Our starting design was a 93-residue minibinder, modeled with its first and third helices lying against a helix-turn-helix transcriptional regulator from Eubacteriales. Every structure and every change in binding described here was predicted, not measured.

The target: MYKSATFATLFSVIKFNINTIILQDMELDTFAQKLRYLRLERNLNQHEFAKLLNRSFTSVCNLEQGNRIPKTETIKEIAEVLNVDYTYFKDQE

The starting binder: SEQARKEKQAALAELADLVDQLAEAFDKFVKLADQPNPDKEELEKLIQQMLKYIDEIKGVLQKSPQLSDELRTQVNALLQVVYQMIKAWRASQ

The binder's Leu22, Ala23, Phe26, Val82 and Met85 gathered around target Phe11, and helix 3 followed a hydrophobic stripe through target Ile14, Ile18 and Ile21. Helix 1 also supplied salt bridges, from Arg5 to target Glu27 and Asp29, from Asp17 to target Arg36, and from Asp20 to target Arg39.

## Leu15 to Ile

Computationally, the binder carrying Leu15 to Ile bound comparably to the starting design. Either side chain only grazed target Ile22 from helix 1. Binder Val19 picked up a contact with target Ile18, to no evident benefit, and leucine stayed.

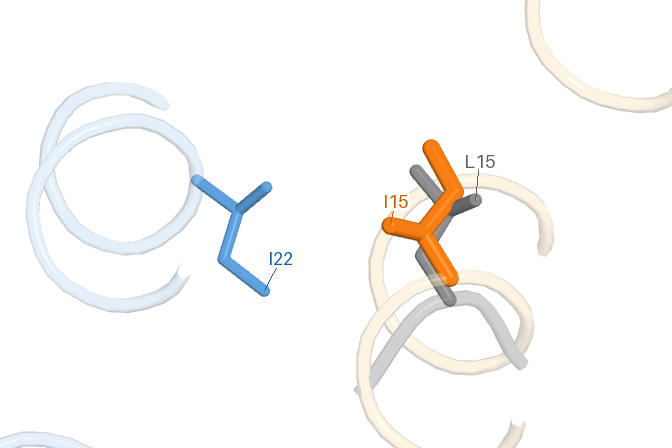
Leu15 to Ile beside target Ile22, with the old side chain in gray, the new one in orange and the target in blue. Throughout, dashed lines are the polar contacts of just the one model drawn; some don't hold up in repeat predictions, and the text doesn't count them.

## Val30 to Ile

With Val30 to Ile applied, predicted binding was maintained. This helix 1 residue still lay against target Ser4, but exchanged target Ala8 for Phe7. That looked like an even trade of nonpolar contacts, and it was not kept.

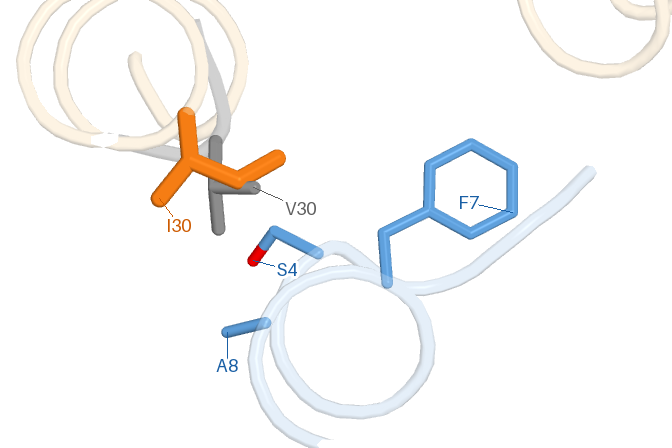
Val30 to Ile, with target Ser4, Phe7 and Ala8.

## Ala33 to Gln

When Ala33 to Gln was modeled, the complex was about as stable as before. Alanine, late in helix 1, had no lasting contact with the target, and the longer glutamine merely brushed target Ser4. Alanine remained.

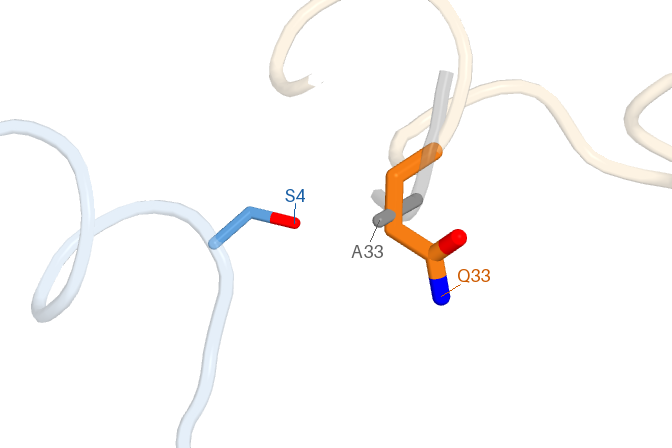
Ala33 to Gln near target Ser4.

## Glu7 to Ala

The next mutation was Glu7 to Ala, and the predicted outcome was essentially no change. Neither residue engaged the target consistently from this spot on helix 1, so the charge probably contributed little. The starting design stood.

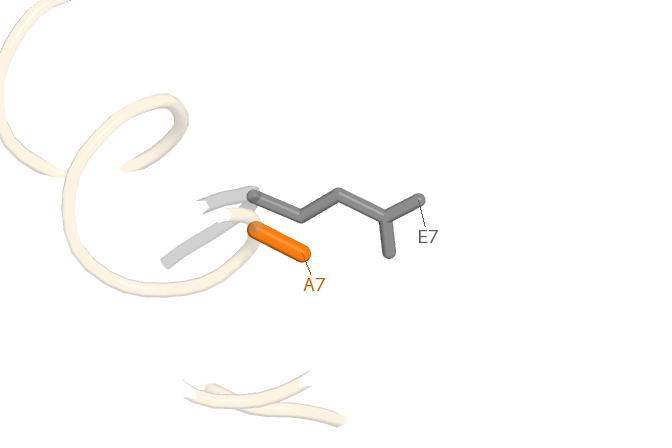
Glu7 to Ala, with no target residue close enough to show.

## Gln9 to Asn

The variant carrying Gln9 to Asn was computed to bind about as well as the best design so far. From helix 1, glutamine had hydrogen-bonded to the backbone of target Asp25 and Glu27. The shorter asparagine let go of target Asp25 and Met26 but added a hydrogen bond to Glu27. Elsewhere, helix 1 gained contacts while helix 3 lost some, perhaps in balance. Glutamine was retained.

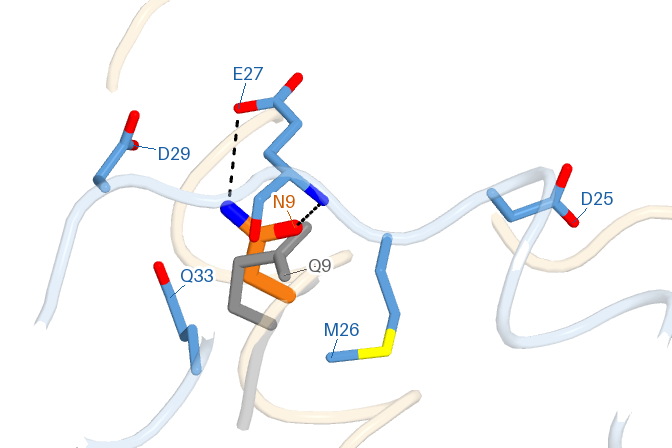
Gln9 to Asn among target Asp25, Met26, Glu27, Asp29 and Gln33.

## Val19 to Gln

With Val19 to Gln in place, predicted binding was reduced. Valine, in the middle of helix 1, had only skimmed target Lys15, Ile18 and Asn19, whereas glutamine pressed against Lys15 and Ile18. So closer contact need not help. One possible reason is that a polar amide gave up water without finding a hydrogen bond on the target. The mutation was dropped.

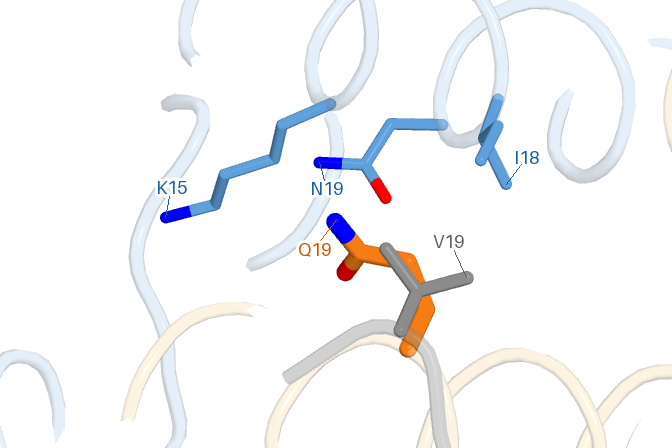
Val19 to Gln, with target Lys15, Ile18 and Asn19.

## Leu71 to Asn

Modeling Leu71 to Asn left the stability of the complex about the same. Like leucine, asparagine rested on target Ile21 from helix 3, and it added a hydrogen bond to target Asp25. That bond may only have repaid the loss of hydrophobic surface, and leucine stayed.

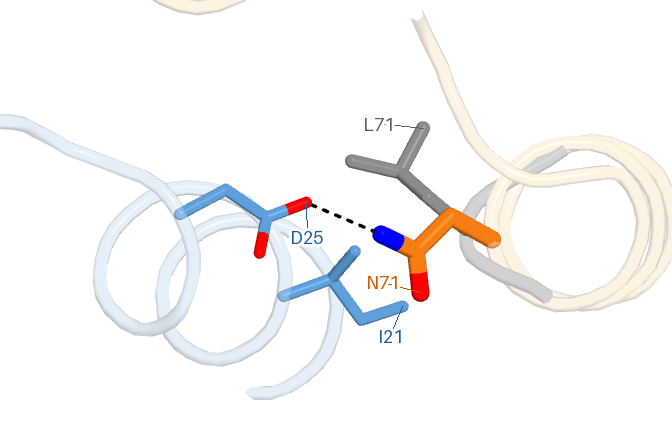
Leu71 to Asn beside target Ile21 and Asp25.

## Phe26 to Met

Then came Phe26 to Met, with no real change in predicted binding. The ring on helix 1 had spanned target Phe7, Ala8 and Phe11, while methionine held only Phe11. Other packing shifted too: binder Leu22 and Ala23 left target Phe11, and binder Val30 reached it. Such repacking may have cushioned the loss, but the variant was not adopted.

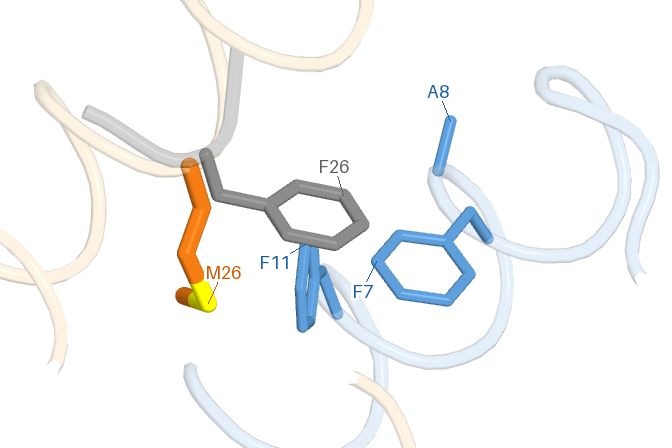
Phe26 to Met, with target Phe7, Ala8 and Phe11.

## Leu78 to Lys

In the calculations, the binder with Leu78 to Lys bound on a par with the best design so far. This helix 3 position kept its contacts with target Asn17 and Ile18 and lost Ile14. Lysine's long hydrocarbon stem can plausibly do part of a leucine's job. The mutation was not carried forward.

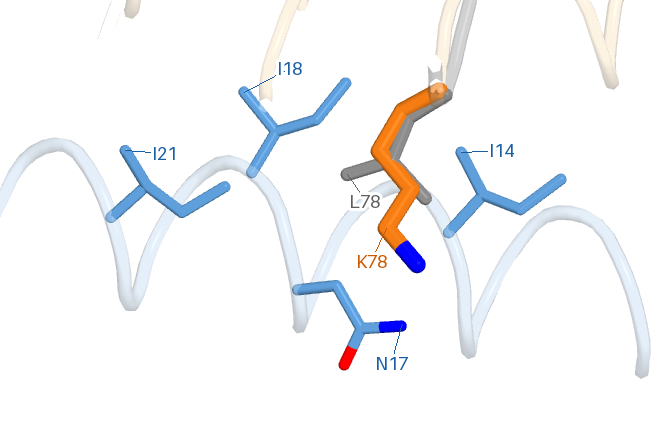
Leu78 to Lys alongside target Ile14, Asn17, Ile18 and Ile21.

## Leu71 to Thr

With Leu71 to Thr applied, binding was expected to hold steady. Threonine behaved as asparagine had, preserving leucine's contact with target Ile21 and hydrogen-bonding to target Asp25. Again the added bond brought no clear advantage, so the starting design remained the best design so far.

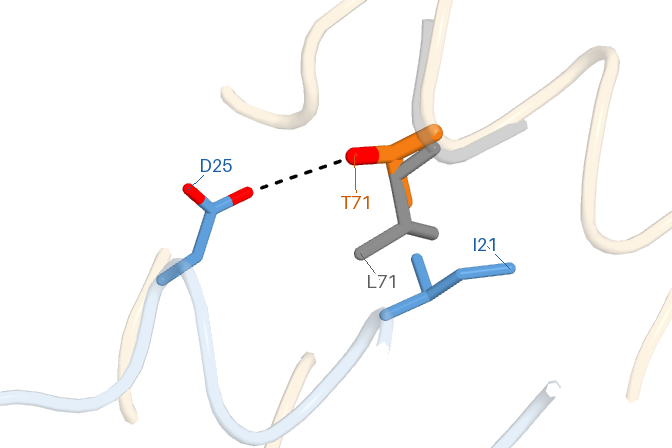
Leu71 to Thr, with target Ile21 and Asp25.

## Ala88 to Ser

When Ala88 to Ser was modeled, the complex was stabilized. Alanine, near the end of helix 3, had made no persistent contact, but serine settled against target Phe7.

Distant contacts changed as well. Binder Asp17 gained a salt bridge to target Arg39, and binder Asp20 one to target Lys15, while binder Arg5 lost its bridge to target Asp29 and some packing was exchanged. The benefit may therefore reflect the whole pose as much as the serine's own contact. This variant became the best design so far.

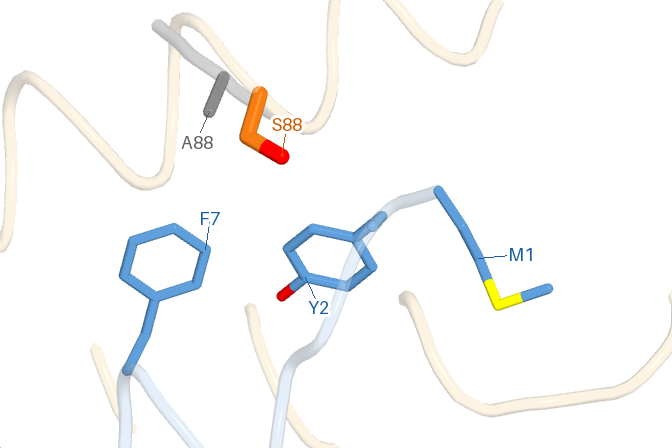
Ala88 to Ser near target Met1, Tyr2 and Phe7, with the old binder laid onto the new pose.

## Gln84 to Ser

On top of Ser88 came Gln84 to Ser, and the predicted outcome was an improvement. One turn back along helix 3, both glutamine and serine made only glancing contact with target Phe7, so the contacts do not explain the gain. Both serines were carried forward.

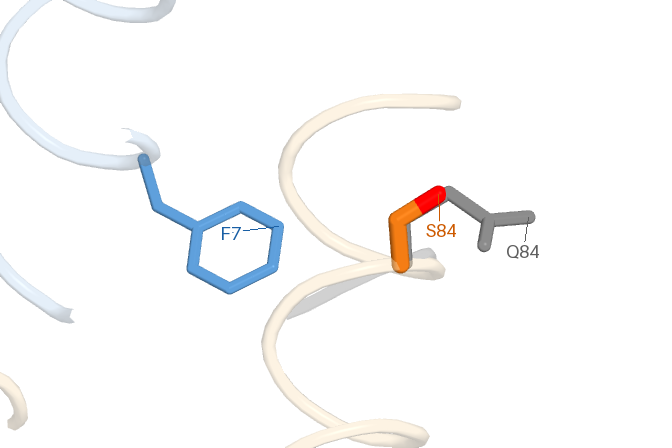
Gln84 to Ser beside target Phe7.

## Leu22 to Glu

Computationally, the variant with Leu22 to Glu bound much like the best design so far. Glutamate lay against target Phe11 from helix 1 as leucine had, presumably through its methylene groups. Binder Met85 gained target Tyr2, while binder Gln74 lost target Ile18. Leucine was kept.

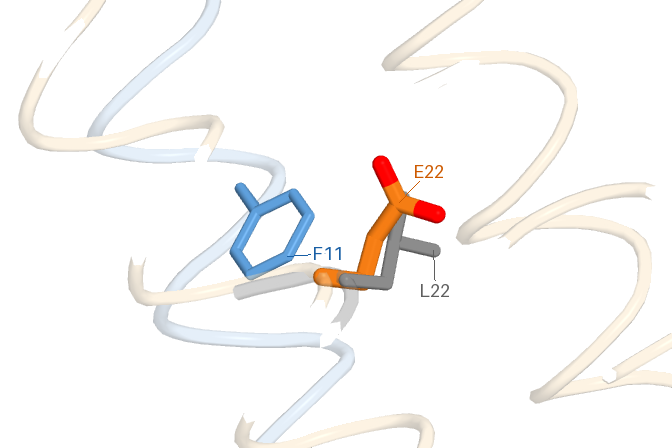
Leu22 to Glu next to target Phe11.

## Asp20 to Glu

With Asp20 to Glu introduced, modeled binding weakened. From helix 1, aspartate had formed salt bridges with target Lys15 and Arg39 and touched target Asn45. Glutamate kept Lys15 and Asn45 but lost Arg39. The extra carbon seems to have displaced the charge without gaining anything locally in return. Aspartate stayed.

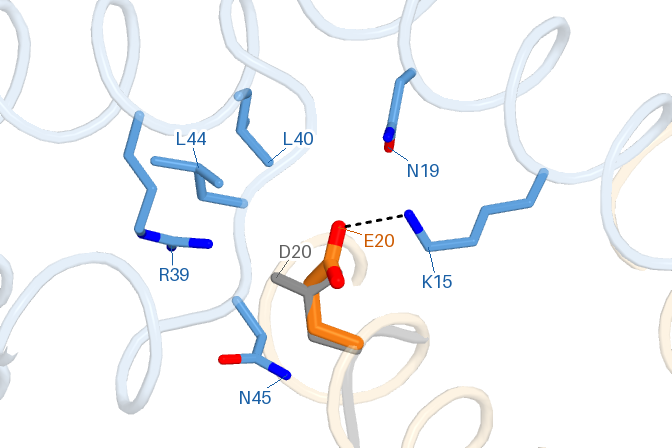
Asp20 to Glu among target Lys15, Asn19, Arg39, Leu40, Leu44 and Asn45.

## Ser84 to Asp

When Ser84 to Asp was modeled, the complex was strongly destabilized. Serine's light touch on target Phe7 disappeared, and aspartate found no stable partner. Farther off, despite some new packing, binder Ala13 lost target Arg36 and binder Asp17 lost its bridge to target Arg39, although it also moved clear of the like-charged target Glu64.

A carboxylate may be costlier near this hydrophobic patch than neutral serine or glutamine, but the local contacts alone do not account for so large a drop. Serine was retained.

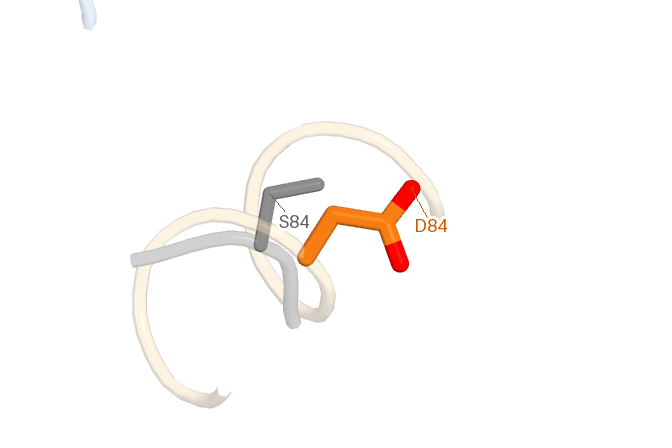
Ser84 to Asp, with the old binder laid onto the new pose and no target residue near enough to show.

## Asp20 to Tyr

The binder then received Asp20 to Tyr, and predicted binding improved. Tyrosine gave up the salt bridges to target Lys15 and Arg39. In exchange, it nestled against target Lys15, Asn19, Leu40, Asn43, Leu44 and Asn45, and hydrogen-bonded to Asn19 and Asn43. Binder Val19 slipped off target Lys15.

Remember that glutamate also lost target Arg39. The likely difference is that tyrosine offered compensation, with a ring to cover the leucines and a hydroxyl to suit the asparagines. The mutation was kept.

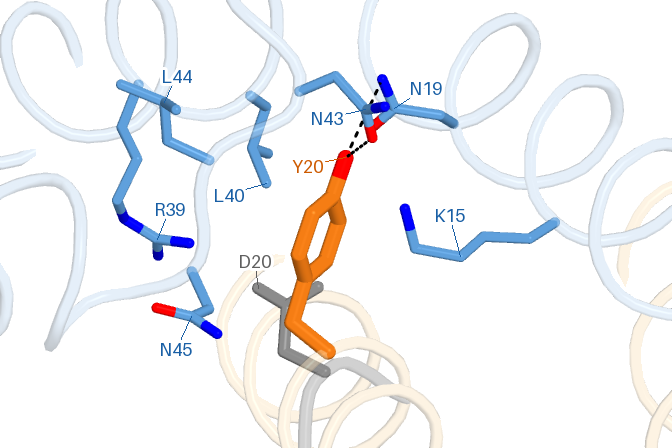
Asp20 to Tyr among target Lys15, Asn19, Arg39, Leu40, Asn43, Leu44 and Asn45.

## What the target wanted

The best design overall combined Ala88 to Ser, Gln84 to Ser and Asp20 to Tyr. It was predicted to bind far better than the start, and its interface was modeled with confidence.

Its sequence: SEQARKEKQAALAELADLVYQLAEAFDKFVKLADQPNPDKEELEKLIQQMLKYIDEIKGVLQKSPQLSDELRTQVNALLQVVYSMIKSWRASQ

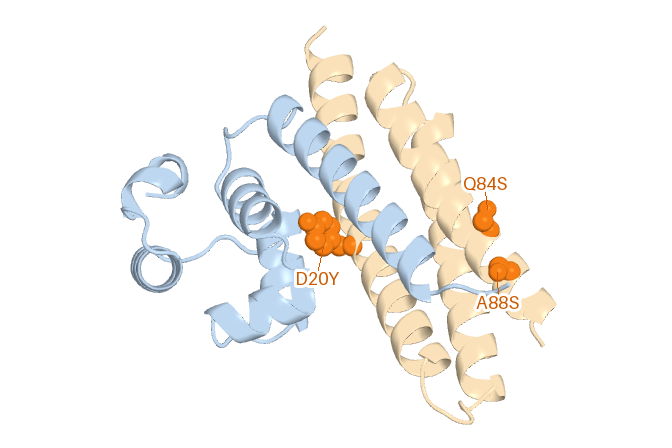
The whole final complex, with the target in pale blue, the binder in pale orange and the side chains that differ from the start as orange spheres.

So what should we take away? The predictions favored a binder that covered the target's hydrophobic stripe, from Phe7 and Phe11 to Ile21 and Ile22, with nonpolar residues such as Phe26, Leu71, Leu78, Val81 and Met85. Alongside these, binder Arg5 and Asp17 supplied salt bridges, and binder Gln9 bonded to the target's backbone. Binder positions 22, 26, 71 and 78 tolerated the replacements tried, without gaining from them.

At binder position 20, the predictions favored tyrosine, which could both pack and hydrogen-bond, over either acid. At binder positions 84 and 88 they favored small, neutral serines. Both lay against target Phe7 in the final model, where Ser88 also hydrogen-bonded to the backbone of target Met1 and Tyr2. They argued against giving the binder glutamine at 19, glutamate at 20 and, above all, aspartate at 84.